Designing a helical minibinder against RecX

The target is regulatory protein RecX from Alkalimarinus: MNSSESGQERQEAPENEVLTDIRGRIIRALARREHSRYELKVKMTLKSFDSGLIDRVLDQLEFESLVSDERFAEAYCYHRKARGFGPVKIATELRERQVDNSLVDRYVDPTMADWFESASYQREKKFGASKIKDFADKAKQMRFLYQKGFTQDQISSAIGEVS

The starting design is an 84-residue minibinder: RTPEEYRAASEEYLAGIERGLRELARRFGPRAERGIERVRVLLAHAENLSSRSSSLAVLEDVAALYQRARQEVAFYREKLAGEE

Predicted structure:
């Protein structure tokens, strides 16, 4: 009867204290920045809390609007874009954090004009306003913008013609 | 940090947050409503926590929520200004 007795003691004695502990830790994480639900689930799992108890706390916090994947996506995109990253990289990073595709598409829409402006700004900031002199220079600048996570259309728009 | 120091910091944070909310409303009007409501949710949770306990741990959590609310005010100020 060891498993039954152990399961009952673990479930009975500490549950309210465990839920309070999980909640406090999540609130303190949210005090530093927005988090996706998935990020918070991973953080609490790494601290060895029970998955079911983590989910119960996260469900409560979502109902209370303290946790929101939508606000996380908005804030994450804003801050990453300000650091010069493009929509392909940001969308990938949001999906890695389990943000729903509909939210990613809403907040990281690569067809919006401001991404094209961002690509142009990042090119000028890195390489200056001079026209591109040759194909080697063009390839170097394209590689930089690609590594920043801009789309082909955005890169082409930012770089223009060699000739 | 003492309980009194946490309470004093939280009062100062709250005053600054309330001033920031009025500025967002005045400057951006309806465009700030979502951000203002978000900040109000954080404040409501901080008030709920502080009304239930005055332990040092709760005072720390309340201060953390107010610090988060300050960051949210700054975020919406920057974001909305950049959309002009």
């Amino acid at each position: 009867m060891n498993s039954s007795e152990s399961g009952q003691e673990r479930q009975e004695a500490p549950e309210n204290e465990v839920l309070t502990d999980i909640r406090g830790r999540i609130i303190r994480a949210l005090a530093r920045r927005e988090h996706s639900r998935y990020e918070l689930k991973v953080k609490m799992t790494l601290k060895s809390f029970d998955s079911g108890l983590i989910d119960r706390v996260l469900d409560q916090l979502e109902f209370e609007s303290l946790v929101s994947d939508e606000r996380f996506a908005e804030a994450y995109c804003y801050h990453r874009k300000a650091r010069g990253f493009g929509p392909v990289k940001i969308a990938t990073e949001l999906r890695e954090r389990q943000v729903d595709n509909s939210l990613v598409d809403r907040y990281v829409d690569p067809t919006m004009a401001d991404w094209f402006e961002s690509a142009s700004y990042q090119r000028e900031k890195k390489f200056g306003a001079s026209k591109i002199k040759d194909f080697a220079d063009k390839a170097k600048q394209m590689r930089f913008l690609y590594q920043k996570g801009f789309t082909q259309d955005q890169i082409s728009s930012a770089i223009g013609e060699v000739s | 940090r003492t309980p009194e120091e946490y309470r004093a910091a939280s009062e100062e944070y709250l005053a600054g947050i309330e001033r920031g909310l009025r500025e967002l409303a005045r400057r951006f009007g309806p465009r700030a409503e979502r951000g203002i409501e978000r900040v109000r949710v954080l404040l409501a949770h901080a008030e709920n926590l502080s009304s239930r306990s005055s332990s040092l741990a709760v005072l720390e959590d309340v201060a953390a929520l107010y610090q988060r609310a300050r960051q949210e005010v700054a975020f919406y100020r920057e974001k909305l200004a950049g959309e002009e």

The site on RecX combines helical residues, including Ile27, Arg28, Leu30, Ala31, Glu64, Arg71, Glu74, Ala75 and Tyr78, with loop residues Arg32 to Glu34 and Leu66. The binder meets it with its second and third helices. Every structure and every effect on binding described here is computed, not measured. Each candidate is built on the best design so far, the working design, and compared with it. Substitutions are always in the binder.

1. The predicted verdict on Arg38 to Asp, Arg68 to Lys and Phe75 to Ser is reduced binding. Arg38 lay against target Arg71 and hydrogen-bonded to the backbone of target Ser65. Arg68 reached the target's Leu30 backbone and Glu34 carboxylate, while Phe75 rested on target Glu74, Ala75 and Tyr78. The candidate cannot be placed reliably, and no single substitution can be blamed.

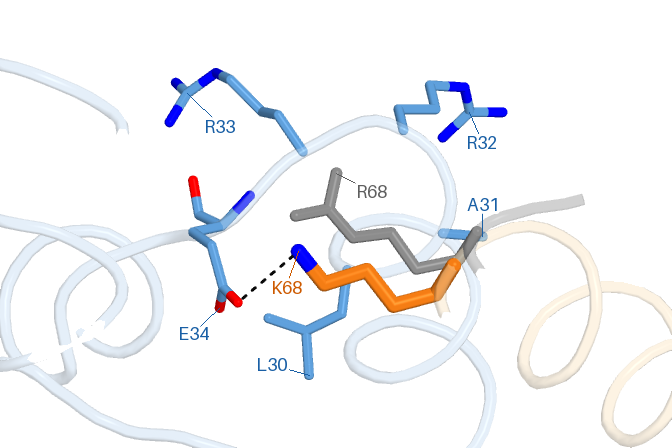
Arg68 to Lys beside target Leu30 to Glu34, with the old side chain gray, the new one orange and target residues blue. These views use one predicted model apiece and draw its polar contacts as dashes; a bond that most other predictions lack is treated as absent in the text.

2. In terms of predicted binding, His45 to Arg with Gln67 to Glu and Gln71 to Asp is a step backward. His45 sat against target Glu64 and Leu66, Gln67 had no stable partner, and Gln71 only grazed target Ala31 and Arg32. No dependable pose emerges. Disturbing the best-engaged residue, His45, is a plausible cause, but it is not isolated here.

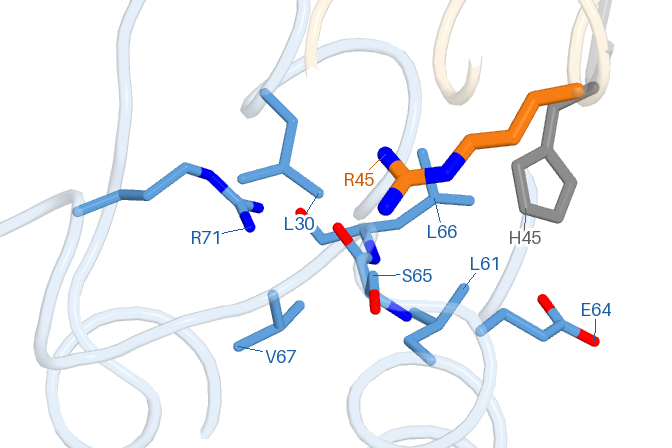
His45 to Arg, laid onto the earlier pose, near target Glu64, Ser65 and Leu66.

3. From what the model says, Ala63 to Leu, Gly82 to Asp and Glu84 to Gln together likely enhance binding. Positions 63 and 84 make no lasting target contact before or after. Asp82, at the end of helix 3, gains a hydrogen bond to target Tyr78 where glycine offered nothing. That may explain the gain, though the credit belongs to the set. This candidate becomes the working design.

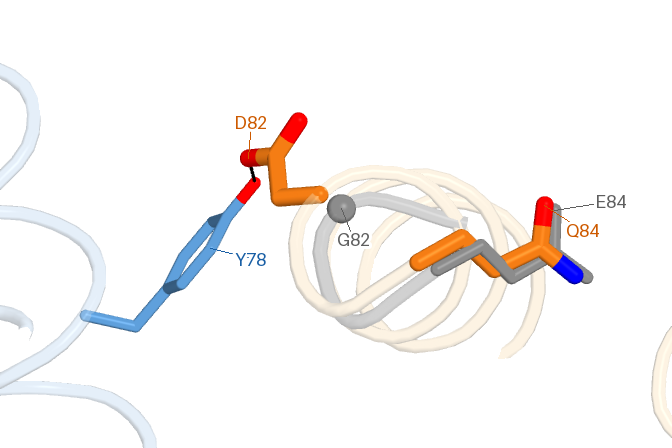
Gly82 to Asp and Glu84 to Gln, with target Tyr78.

4. As for Phe75 to Arg, the binder is predicted to end up binding much worse. The phenyl ring in helix 3 covered target Glu74, Ala75 and Tyr78, and with arginine the binding mode becomes uncertain. A nearby glutamate might seem to invite a positive charge, but this patch apparently prefers a flat, nonpolar partner.

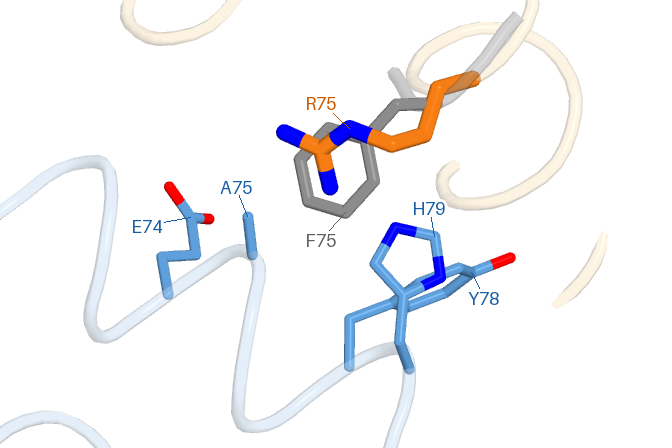
Phe75 to Arg among target Glu74, Ala75, Tyr78 and His79.

5. Taken together, Phe75 to Trp, Lys79 to Val and Asp82 to Phe seem, in the model, to hurt binding badly. They enlarge the ring at 75, remove Lys79's salt bridge to target Glu74, and give up Asp82's hydrogen bond to target Tyr78. No trustworthy pose results. With both polar partners gone, we cannot judge tryptophan on its own.

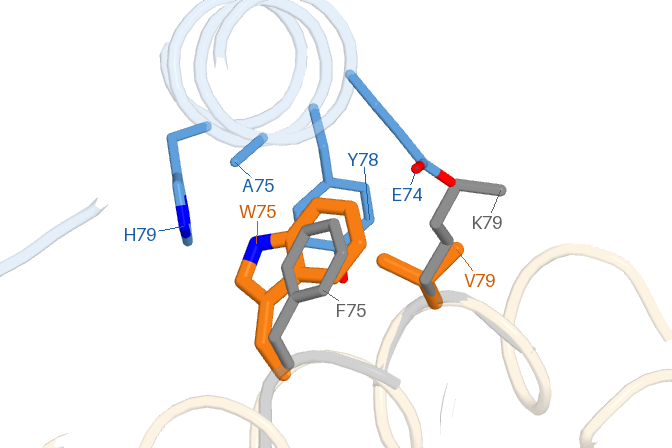
Phe75 to Trp and Lys79 to Val, laid onto the earlier pose, near target Glu74, Ala75 and Tyr78.

6. My reading of the prediction is that Phe75 to Lys greatly weakens binding. Again the ring leaves target Glu74, Ala75 and Tyr78, and again the complex is poorly defined. Like arginine, lysine is flexible and charged, and probably cannot replace the ring's broad hydrophobic face.

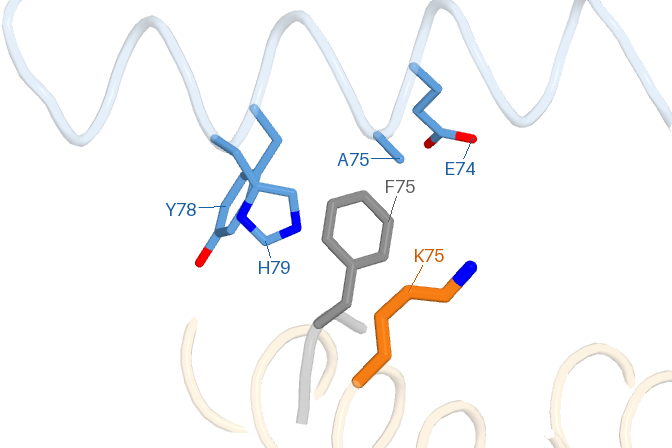
Phe75 to Lys, with target Glu74, Ala75, Tyr78 and His79.

7. The computed verdict on His45 to Phe is sharply reduced binding. The histidine in helix 2 nestled against target Glu64 and Leu66, whereas the phenylalanine candidate finds no convincing placement. Both side chains are flat rings, so histidine's polarity or smaller size may be what matters.

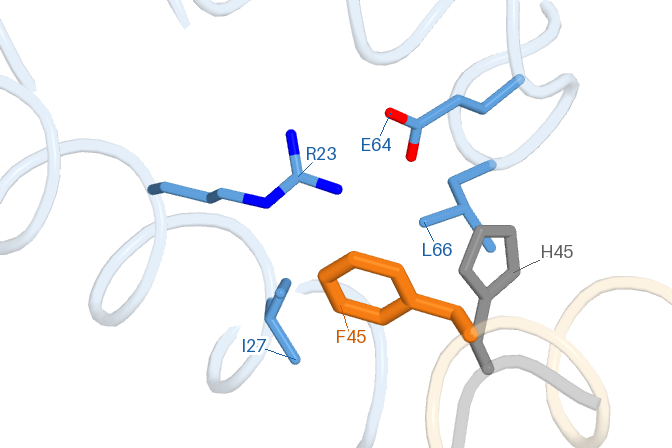
His45 to Phe near target Arg23, Ile27, Glu64 and Leu66.

8. For predicted binding, Arg34 to Tyr with Val41 to Lys and Lys79 to Phe is a long step backward. Arg34 and Lys79 both formed salt bridges with target Glu74, and Arg34 also hydrogen-bonded to target Tyr107. Val41 has no consistent contact in the working design. The new pose is unresolved, but stripping Glu74 of its positive partners is a reasonable suspect.

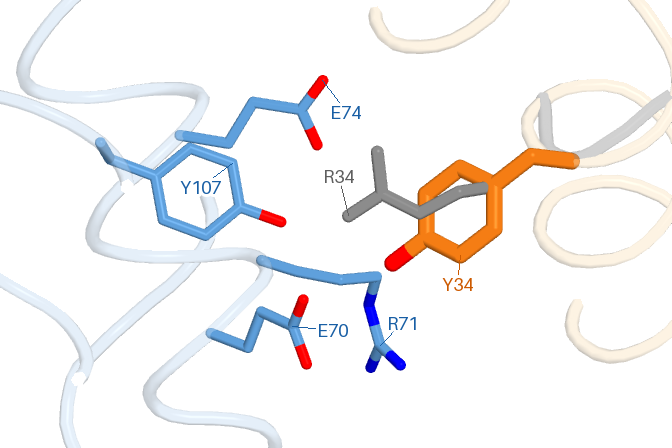
Arg34 to Tyr, laid onto the earlier pose, with target Glu70, Arg71, Glu74 and Tyr107.

9. According to the model, Asp61 to Asn likely enhances binding greatly. On helix 3, a salt bridge to target Arg28 becomes a neutral hydrogen bond to the same residue. An amide may cost less to take out of water than a carboxylate, though the contacts alone do not account for so large a gain. Asn61 joins the working design.

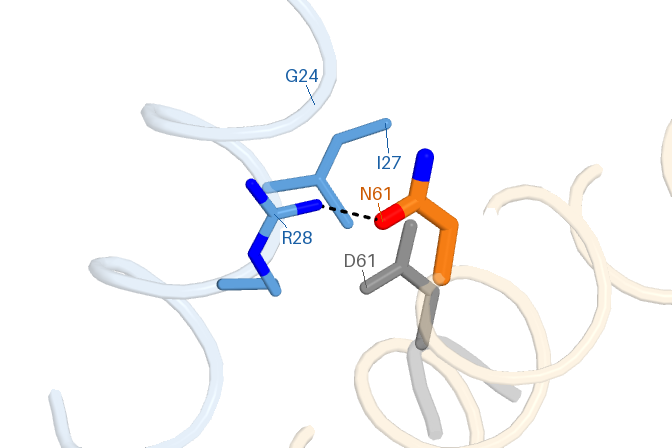
Asp61 to Asn beside target Gly24, Ile27 and Arg28.

10. With Arg38 to Lys, Glu72 to Arg and Asp82 to Gln, the binder is expected to bind worse. The pose shifts. Lys38 leaves target Glu34, Ser65 and Arg71 for Glu70, Glu74 and Tyr107. Arg72 replaces a like-charge encounter with target Glu34 by salt bridges to Glu34 and Glu74, but lies close to the target's positive Arg71. Gln82 touches target Tyr78 without the hydrogen bond. Elsewhere, binder residues 61, 64 and 65 gain contacts, while Arg34 loses target Glu74, His45 loses target Leu66 and Glu60 loses target Arg28. The new pairings apparently do not repay these losses.

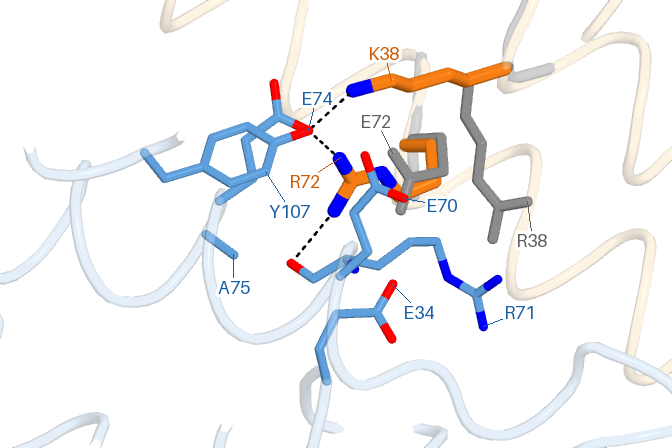
Arg38 to Lys and Glu72 to Arg, with the old binder laid onto the new pose, near target Glu34, Glu70, Arg71 and Glu74.

11. On the computed evidence, Arg38 to Met seems to hurt binding severely. Methionine still lies against target Arg71 and removes the like-charge pairing, but it forfeits the salt bridge to target Glu34 and the hydrogen bond to the target's Ser65 backbone. Binder Tyr76 picks up a hydrogen bond to target Glu74. Packing alone appears insufficient at this helix 2 position.

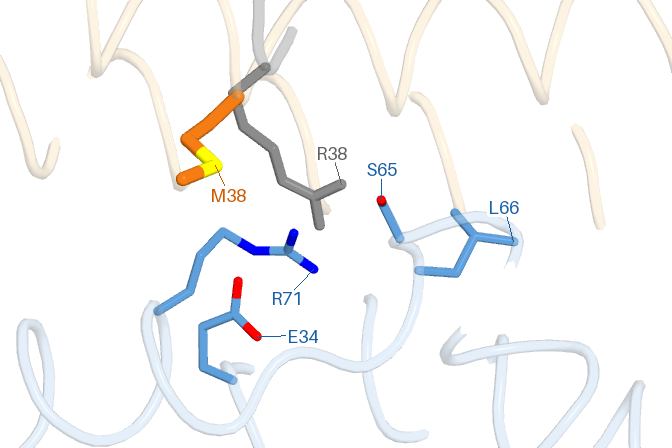
Arg38 to Met, with target Glu34, Ser65, Leu66 and Arg71.

12. Going by the prediction, Ser10 to His strengthens binding. Position 10 is in helix 1, and neither side chain holds a contact with the target, so the contacts offer no explanation. His10 is carried into the working design.

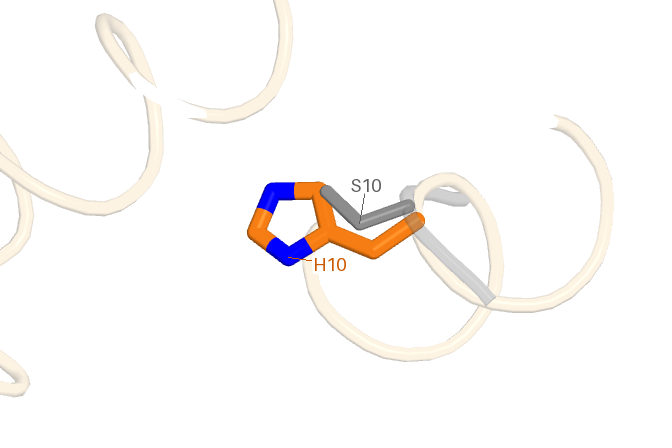
Ser10 to His, with no target residue close enough to be drawn.

13. The modelled verdict on His45 to Phe, now in the updated working design, is greatly reduced binding. This time there is a pose to inspect. Phenylalanine touches target Arg23 as well as Glu64 and Leu66, but cannot make the hydrogen bond that His45 now forms with the Glu64 backbone. Binder Arg68 trades its hydrogen bond to the target's Arg33 backbone for a salt bridge with Glu34, and binder Leu65 meets target Leu66. Extra packing seems a poor exchange for a polar ring.

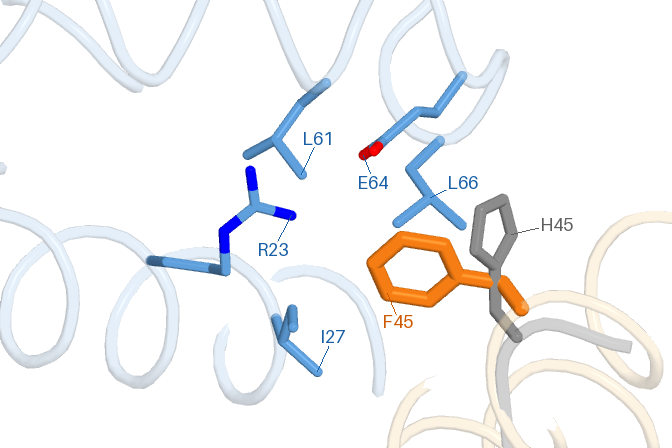
His45 to Phe among target Arg23, Ile27, Leu61, Glu64 and Leu66.

14. In predicted binding, His45 to Ile falls far behind the working design. The branched side chain has neither a ring to lay against target Glu64 and Leu66 nor a donor for the Glu64 backbone, and the binder's position becomes uncertain. This again suggests that hydrophobicity cannot replace histidine's shape and polarity.

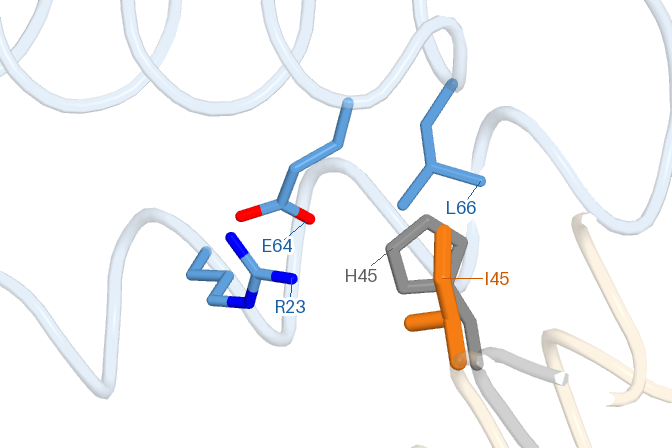
His45 to Ile near target Arg23, Glu64 and Leu66.

15. The model indicates that Arg38 to Ile likely diminishes binding considerably. Here Arg38's only steady partner is target Arg71, and isoleucine keeps that packing without the like charge. Binder Arg34, Gln71 and Tyr76 even gain polar contacts, to target Glu70, the Ala31 backbone and Glu74 respectively. The contacts do not explain the loss, although it echoes the methionine result.

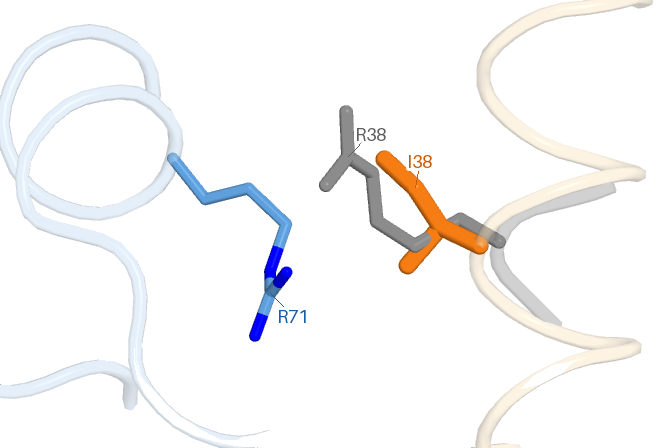
Arg38 to Ile beside target Arg71.

The best design overall is candidate 12, which carries Ser10 to His, Asp61 to Asn, Ala63 to Leu, Gly82 to Asp and Glu84 to Gln. Its interface is confidently modelled, and it is predicted to bind far better than the starting design.

Its sequence is: RTPEEYRAAHEEYLAGIERGLRELARRFGPRAERGIERVRVLLAHAENLSSRSSSLAVLENVLALYQRARQEVAFYREKLADEQ

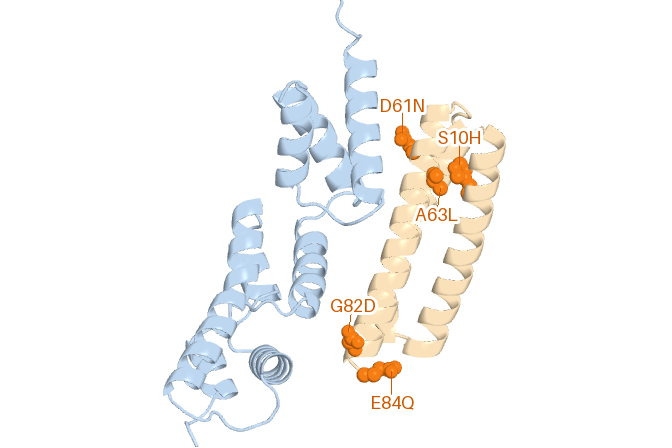
The final complex, with the target pale blue, the binder pale orange and side chains that differ from the start as orange spheres.

So what does RecX want from a binder? Around target Glu74, Ala75 and Tyr78, the predictions favor phenylalanine at binder position 75, supported by positive Arg34 and Lys79 for Glu74 and by a hydrogen-bonding Asp82 for Tyr78, though those supports were only changed in groups. At target Arg28 they favor neutral asparagine over aspartate at binder position 61. Binder Ala64 and Leu65 cover target Ile27, and binder Arg68 hydrogen-bonds to the backbone of target Leu30 and Arg33. On helix 2, the predictions favor histidine's small polar ring at 45, against target Glu64 and Leu66, and arginine at 38 despite the like charge of target Arg71. They also favor His10, for no visible reason. They argue against a positive charge at 75, against purely hydrophobic side chains at 38 or 45, and against assuming that an added salt bridge will improve predicted binding.